The target is a histidine kinase from Fusobacterium mortiferum, possibly a single domain of the full protein. Its binding site centres on a β-strand, flanked by helices and loops, that presents both nonpolar and charged side chains.

Target sequence: MLKGSGYMKELLSQVGNFQVFLDILLDVIELEAREEFQKVFSIESIRDLVKRRIRDFKRKFGNEYRWVNVRVLYDESLSTNEVILCFKEINDEKKQQLEHIELLKDSLNTMEKNMESRNIFFSNMSHDMRTPLNGIIGLSELAKSHINNPNEVARYLEKINSSSK

Starting design, an 82-residue minibinder: SLLDLSEEEYELEDKALKKLARKLKKAKENGEDSPETIDKIFDEFVRQNPSFANILLFLIRNAENGDATVYFSDSDDEEEEQ

Computed backbone of the complex, before any changes:
């Protein structure tokens, strides 16, 4: 490994301004996560006394990114303007756990969408059956009202039979 | 969403970080809060809590004025200066 981490430590130790520090640190955060990182670690957000907050970001190590857990900690032992930021590398086991959780969330969302589609299908099928059922009920009432006319009764019964197909 | 740690893991990390915060407070109260002393406190914290690897710790002491003390752990420092 080259002496790149010693250079980074020296550069960061010379920074007395938090916003400049964030800008330098941002260069090691993956592109897709930079906007969220700036929102979470803005000066305004830190003033709000953030409870334990975990964000999983990829941080550059040489030519590759690795998962880093970022925590913002407040404690009663610190003054209201003091907070500890902790960037902790996630080992491969926890990285796989995080990826597994994301896959489970995607699977659950897909199952929910499939259940919704199935429920819509059954609802449409139930509605599509109501019209012929109402027709059968109406033809049965007509047959009852014409009980003394066998030709009409037979006619209504035949219409019921054809409607049930 | 974020990695969900077990309640036991969160409690252990919180306990360790609260001890770190108390040491930082005592250093401030004693007037011994130079960047070099803060670095030694963070070095001891990492040594006592090896589950924190490749850490960057940042103590912000006046966000409006931008005052900051930064510690960077270099676990691969055999051929690099700390």
């Amino acid at each position: 490994m080259l002496k790149g981490s010693g250079y980074m430590k020296e550069l960061l130790s010379q920074v007395g301004n938090f916003q400049v520090f964030l800008d330098i640190l941002l260069d090691v955060i993956e592109l897709e996560a930079r906007e969220e990182f700036q929102k979470v670690f803005s000066i305004e957000s830190i003033r709000d006394l953030v409870k334990r907050r975990i964000r999983d970001f990829k941080r550059k190590f040489g030519n590759e990114y690795r998962w880093v857990n970022v925590r913002v900690l407040y404690d009663e032992s610190l003054s209201t303007n003091e907070v500890i930021l902790c960037f902790k590398e996630i080992n491969d086991e926890k990285k796989q756990q995080l990826e597994h959780i994301e896959l489970l969330k995607d699977s659950l969302n897909t199952m929910e969408k499939n259940m919704e589609s199935r429920n819509i299908f059954f609802s449409n099928m139930s509605h599509d059956m109501r019209t012929p059922l109402n027709g059968i009920i109406g033809l049965s009432e007509l047959a009852k009202s014409h009980i003394n006319n066998p030709n009409e009764v037979a006619r209504y019964l035949e219409k019921i039979n054809s409607s049930s197909k | 969403s974020l990695l969900d740690l077990s309640e036991e893991e969160y409690e252990l990390e919180d306990k360790a970080l609260k001890k770190l915060a108390r040491k930082l407070k005592k250093a401030k109260e004693n007037g011994e809060d130079s960047p070099e002393t803060i670095d030694k406190i963070f070095d001891e914290f990492v040594r006592q809590n090896p589950s924190f690897a490749n850490i960057l710790l940042f103590l912000i002491r006046n966000a409006e004025n931008g005052d900051a003390t930064v510690y960077f752990s270099d676990s691969d420092d055999e051929e690099e200066e700390q």

All structures and binding effects described here come from computation rather than measurement. In the starting model, the binder's first strand pairs with the target strand from V83 to F87, while its first helix lies across target R71, L73 and I84. Each candidate applies swaps to the incumbent, the best design so far. Swaps always refer to the binder.

## Candidate 1: L2M+E81A

Binder L2, in the N-terminal loop, only grazes target L98, and E81, in the C-terminal helix, forms a salt bridge with target K3. Under L2M+E81A, predicted affinity hardly moves, and the starting design remains the incumbent. Neither new residue keeps a stable contact with the target, which suggests that the lost salt bridge contributes little.

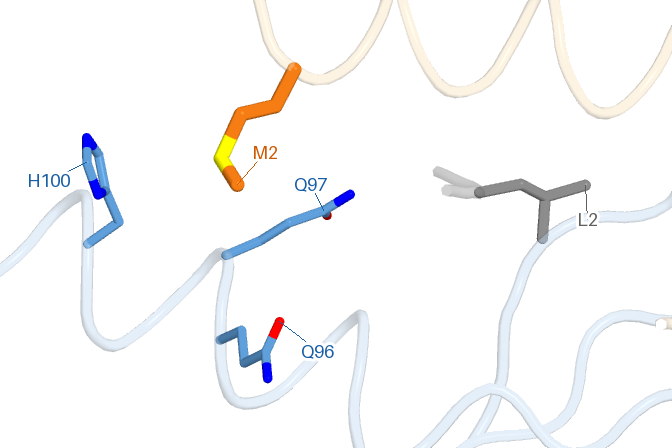
L2M is shown near target Q96, Q97 and H100, with the old binder overlaid on the new pose, the old side chain gray, the new one orange and target residues blue. Each close-up shows one of several predicted models, with close polar atoms joined by dashes; the text goes by what most predictions agree on, which may be fewer bonds.

## Candidate 2: L3M+L5V

In the same loop, binder L3 rests against target K94 and L98, and L5 brushes K94. With L3M+L5V installed, the design is predicted to be a roughly equivalent binder, so the swaps are dropped. Both positions disengage, while binder S51 gains a backbone hydrogen bond to target K88. The N-terminal contacts appear dispensable.

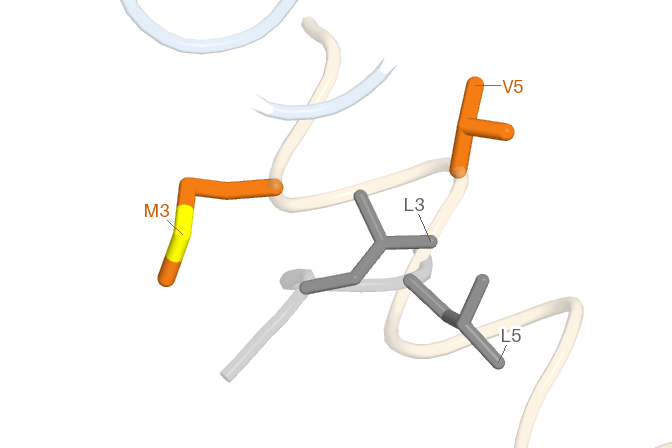
L3M+L5V is shown with the old binder overlaid on the new pose and no target residue near enough to draw.

## Candidate 3: L56E

Binder L56, in the first strand, lies against target F87 and shares a backbone hydrogen bond with it. The computed effect of L56E is favorable for binding, and this candidate becomes the incumbent. The glutamate keeps the backbone bond and adds a salt bridge to target R59. The binder also repositions, gaining hydrogen bonds from its K28 to target S79 and from its N62 backbone to target N81. Pairing with the arginine plausibly outweighs the lost nonpolar contact.

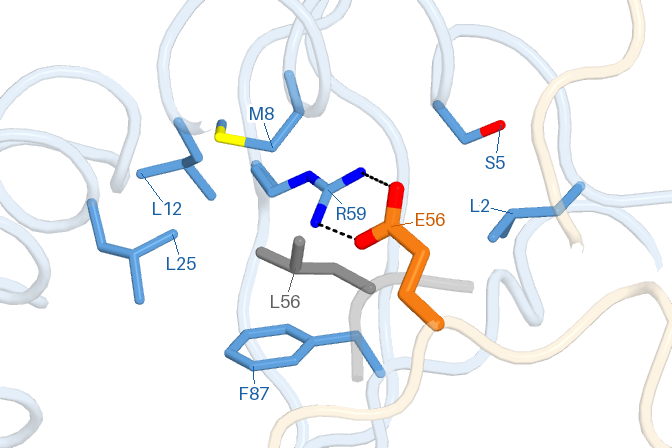
L56E is shown among target L2, S5, M8, L12, L25, R59 and F87.

## Candidate 4: E9K+E80I

Binder E9, in the first helix, has marginal contact with target K88, and E80, in the C-terminal helix, has no lasting partner. Against the incumbent, E9K+E80I likely ties on predicted binding and is not kept. The new lysine bridges to target E93 but also sits near the positive charge of target K88, so attraction and repulsion may cancel. The isoleucine reaches target K9 without evident net benefit.

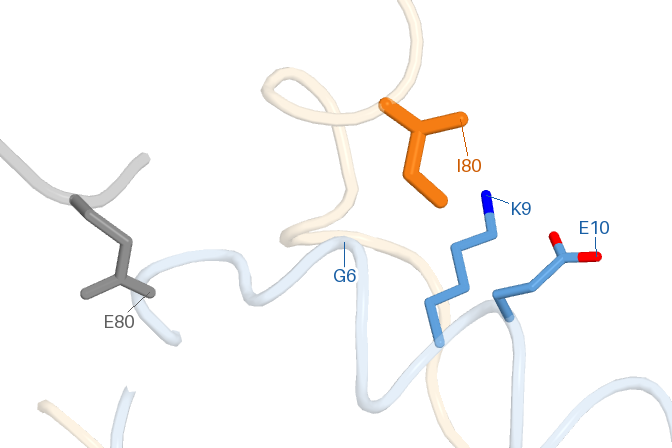
E80I is shown near target G6, K9 and E10, with the old binder overlaid on the new pose.

## Candidate 5: K28N+D67Q+S73T

Binder K28, in the first helix, hydrogen-bonds to target S79 and forms a salt bridge with target E82. In the binder's second strand, D67 hydrogen-bonds to target N17 and S73 skims target K9. Judged against the incumbent, K28N+D67Q+S73T confers little change in modelled binding and is set aside. The polar bonds disappear, but the binder resettles with its D14, L17 and A21 against target L73, R71 and I84, respectively. That new packing may offset the losses.

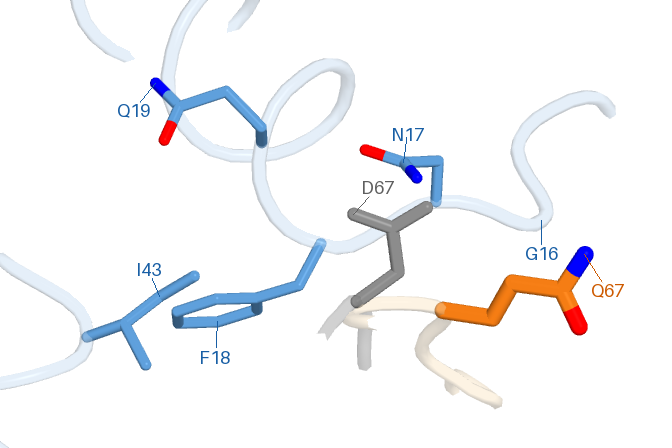
D67Q is shown with target G16, N17, F18, Q19 and I43.

## Candidate 6: K18R+A21N+E56D

In the first helix, binder K18 contacts target D75 and A21 contacts target L78, while binder E56 bridges to target R59. Under K18R+A21N+E56D, predicted affinity moves downward, and the incumbent stands. The aspartate retains both the salt bridge and the backbone bond to target F87. The arginine largely leaves target D75, and the asparagine lies against target D75 and L78. The binder moves and loses the bond from its K28 to target S79. A polar group beside the target leucine, or the shorter reach of aspartate, could be costly, but no swap is isolated.

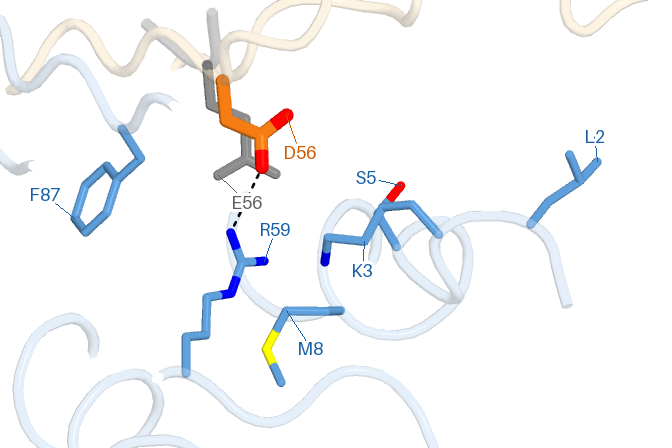
E56D is shown with target L2, K3, S5, M8, R59 and F87.

## Candidate 7: I60N

Binder I60, in the first strand, nestles against target F18, V83 and L85 and makes a backbone hydrogen bond with V83. With I60N installed, the design is expected to be an inferior binder and is discarded. The asparagine keeps the backbone bond and the contact with F18, but its side chain leaves V83 and L85, and the binder's placement changes. This hydrophobic patch probably offers an amide little in return for the water it sheds.

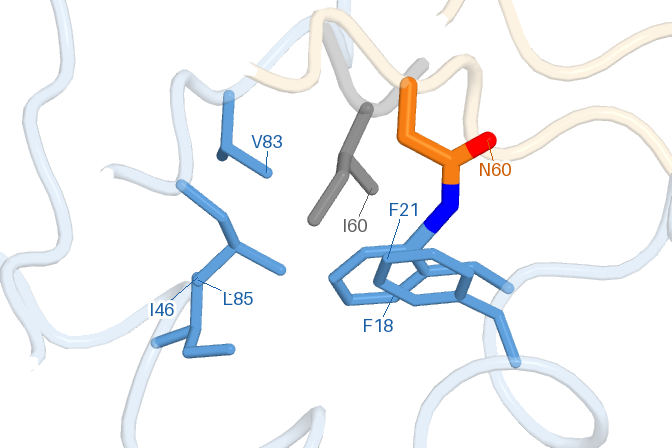
I60N is shown with target F18, F21, I46, V83 and L85.

## Candidate 8: L57I+D74E

Binder L57, in the first strand, touches target C86, and D74, in a loop, forms a salt bridge with target K9. The predicted effect of L57I+D74E is favorable for binding, and both swaps enter the incumbent. The isoleucine now faces target L12, F21 and F87 and makes a backbone bond with F87, while the glutamate all but loses K9. In the altered pose, binder E7 and E11 bridge to target K51, and binder Y10 meets target R52. Isoleucine is β-branched, which suits a strand, and it may stabilize this new alignment, although it is not tested alone.

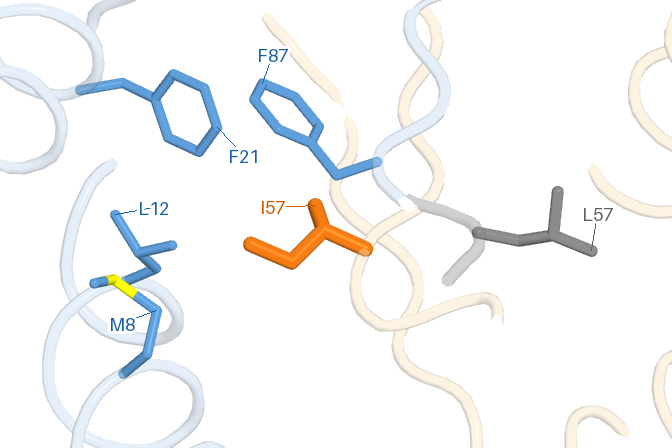
L57I is shown with target M8, L12, F21 and F87, with the old binder overlaid on the new pose.

## Candidate 9: A68V

Binder A68, in the second strand, makes a backbone hydrogen bond with target G16. Against the incumbent, A68V likely loses on predicted binding, so alanine stays. The valine reaches target F18 and F21, but the backbone bond is gone, and the displaced binder loses the salt bridges from its E7 and E11 to target K51. The extra bulk may prevent close approach to the target loop.

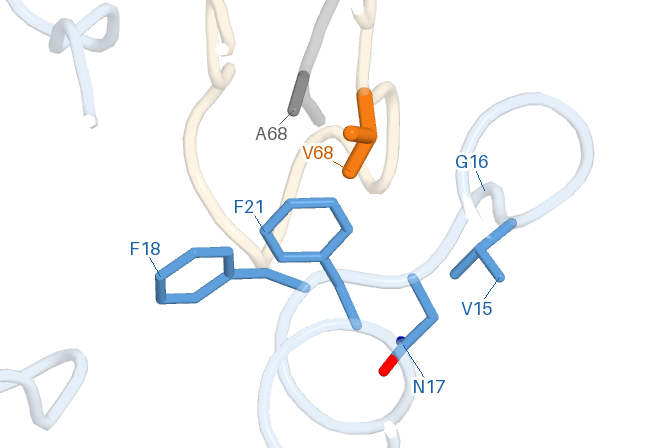
A68V is shown with target V15, G16, N17, F18 and F21.

## Candidate 10: Y10E+E56L+E81A

Binder Y10, in the first helix, lies against target R52 and I54. Binder E56 bridges to target R59 and touches target E89, while E81 has no stable partner. Judged against the incumbent, Y10E+E56L+E81A confers greatly diminished binding in the model and is rejected. Position 10 retains only faint contact, with target N69 and R71. The leucine meets target F21 and F87 but cannot bridge to R59, and the alanine makes no contact. The binder moves, and its E7 and E11 lose their salt bridges to target K51. Reversing the swap from candidate 3 probably accounts for part of the drop, and removing the aromatic ring may add to it.

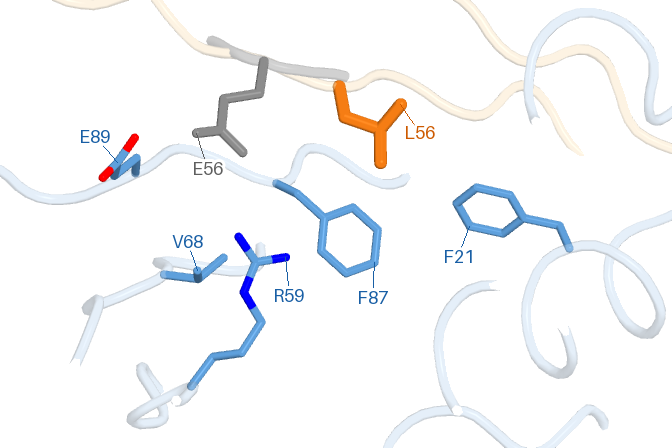
E56L is shown with target F21, R59, V68, F87 and E89.

## Candidate 11: N62D+E81R

Binder N62, at the end of the first strand, lightly touches target N81 and E82, and binder E81 is unengaged. Under N62D+E81R, computed affinity falls, and the incumbent is unchanged. The aspartate gains a salt bridge to target R47 and backbone hydrogen bonds with target N81, while the arginine finds no partner. As the binder reorients, however, its E7 loses target K51 and R52, and its Y10 leaves R52. The local gain seems to come at the expense of the helix contacts.

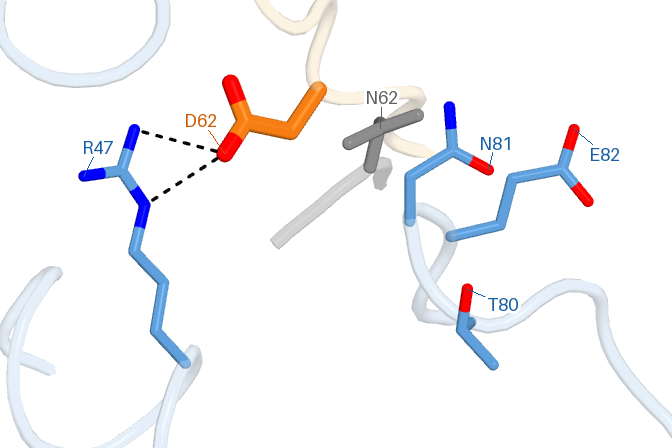
N62D is shown with target R47, T80, N81 and E82.

## Candidate 12: L59V+A63V+G66E

Binder L59, in the first strand, contacts target F18, F21 and L85, with a backbone bond to L85. Binder A63, in the following loop, and G66, in the second strand, make backbone bonds with target N81 and F18, respectively. With L59V+A63V+G66E installed, the design is predicted to be a superior binder and becomes the incumbent. In a rearranged pose, binder V63 keeps its backbone bond and extends to target F18, I43 and V83. Binder V59 turns to target I84, and E66 only skirts target G16 and N17. Added nonpolar contact at position 63 is a plausible source of the gain, but the swaps cannot be separated.

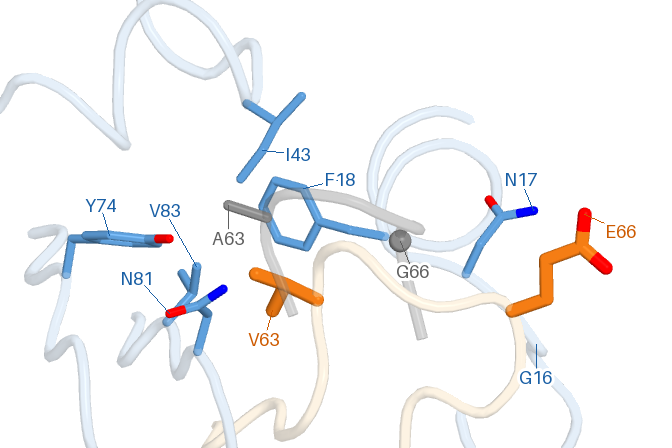
A63V+G66E is shown with target G16, N17, F18, I43, Y74, N81 and V83, with the old binder overlaid on the new pose.

## Candidate 13: E81A

Binder E81 makes no persistent contact in the incumbent. The predicted effect of E81A is about neutral for binding, and the swap is not retained. The alanine is equally unengaged, although binder L3 settles against target E93, K94 and Q97. This result suggests that the drop in candidate 10 arises from its other swaps.

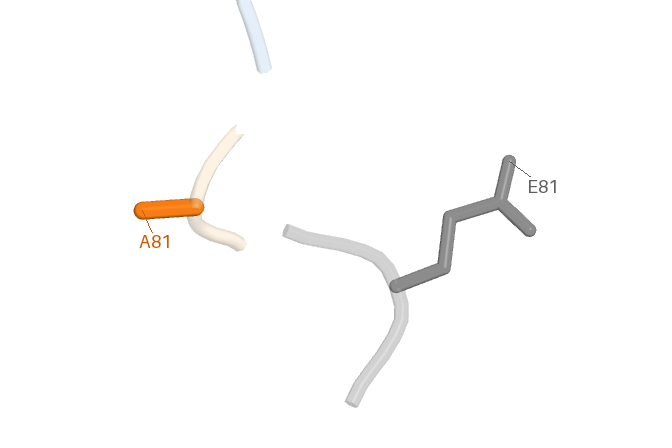
E81A is shown with the old binder overlaid on the new pose and no target residue within drawing range.

## Candidate 14: K18V+R61V

Binder K18 lies against target D75, and R61, in the first strand, forms a salt bridge with target E82. Against the incumbent, K18V+R61V likely wins on predicted binding, and both swaps are carried forward. Binder V18 still touches target D75, while V61 faces target F18 and makes a backbone bond with V83. In the new pose, binder K25 bridges to target E82 and binder R22 hydrogen-bonds to target S77. Valine may let position 61 join the hydrophobic face of the paired strands, although K18V could share the credit.

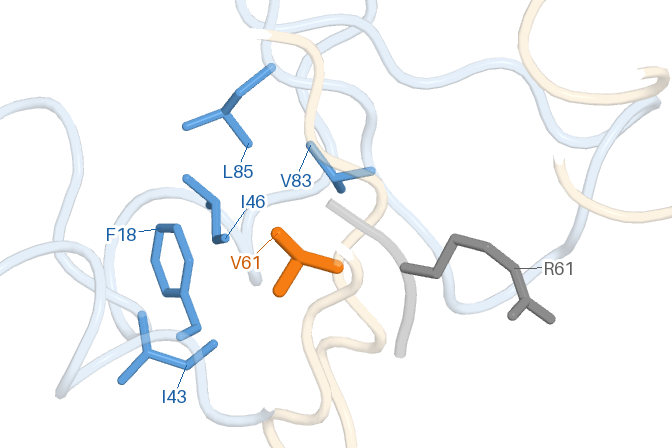
R61V is shown with target F18, I43, I46, V83 and L85, with the old binder overlaid on the new pose.

## Candidate 15: R22K

Binder R22, in the first helix, hydrogen-bonds to target S77. Judged against the incumbent, R22K confers diminished binding in the prediction, so arginine stays. The lysine rests against target L78 without that hydrogen bond, and binder L3 loses target Q97. Arginine's longer reach and broad guanidinium group probably suit the serine better.

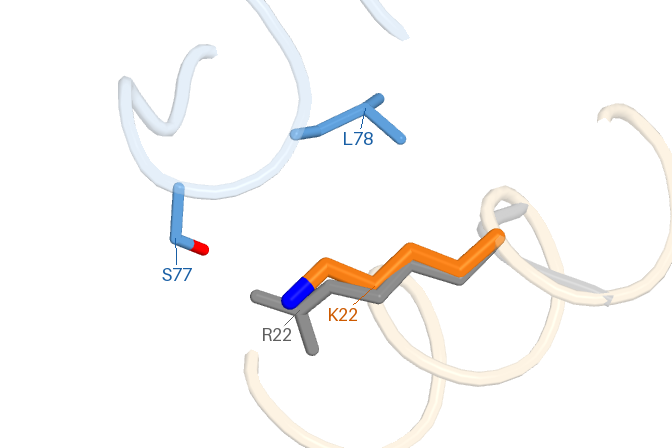
R22K is shown with target S77 and L78.

## Final design

Candidate 14 is the best design overall, carrying K18V+L56E+L57I+L59V+R61V+A63V+G66E+D74E. It is predicted to bind far better than the starting design, and its interface is modelled with confidence.

Final sequence: SLLDLSEEEYELEDKALVKLARKLKKAKENGEDSPETIDKIFDEFVRQNPSFANIEIFVIVNVENEDATVYFSESDDEEEEQ

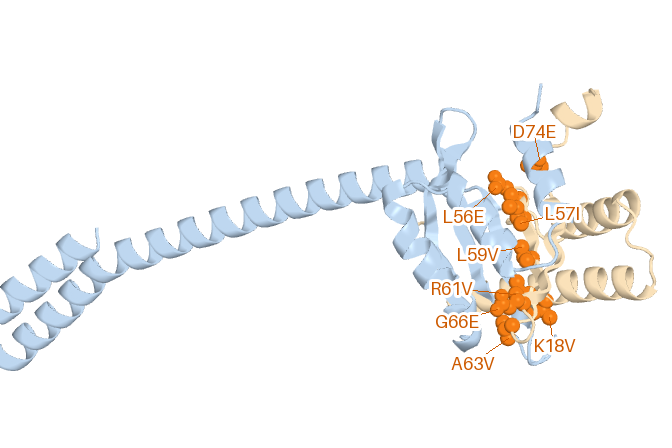
The whole final complex is shown with the target pale blue, the binder pale orange and the side chains that differ from the start as orange spheres.

## What the target wants

The predictions favor a binder strand that pairs with the target backbone and carries β-branched nonpolar side chains. In the final model, binder I57, V59, V61 and V63 make backbone bonds with target F87, L85, V83 and N81, respectively, and together cover a hydrophobic surface that includes target F18, F21 and I46. Strand alignment varies among the models, and these residues all arrive in combined swaps, so the pattern is better supported than any single choice.

Around this core, the predictions favor glutamate at binder position 56, facing target R59, alanine at 68, beside target G16, and arginine at 22, reaching target S77. Single swaps support each of these. The favored helix also presents Y10 to target R52, I54 and R71, and acidic side chains at 7, 11, 13 and 14 to the basic patch of target K51, R52 and R71.

The predictions argue against a polar side chain facing target V83 and L85, extra bulk at binder position 68, and new local contacts that come with the loss of the helix's salt bridges. The swaps tried at the binder's termini show little sign of affecting computed binding.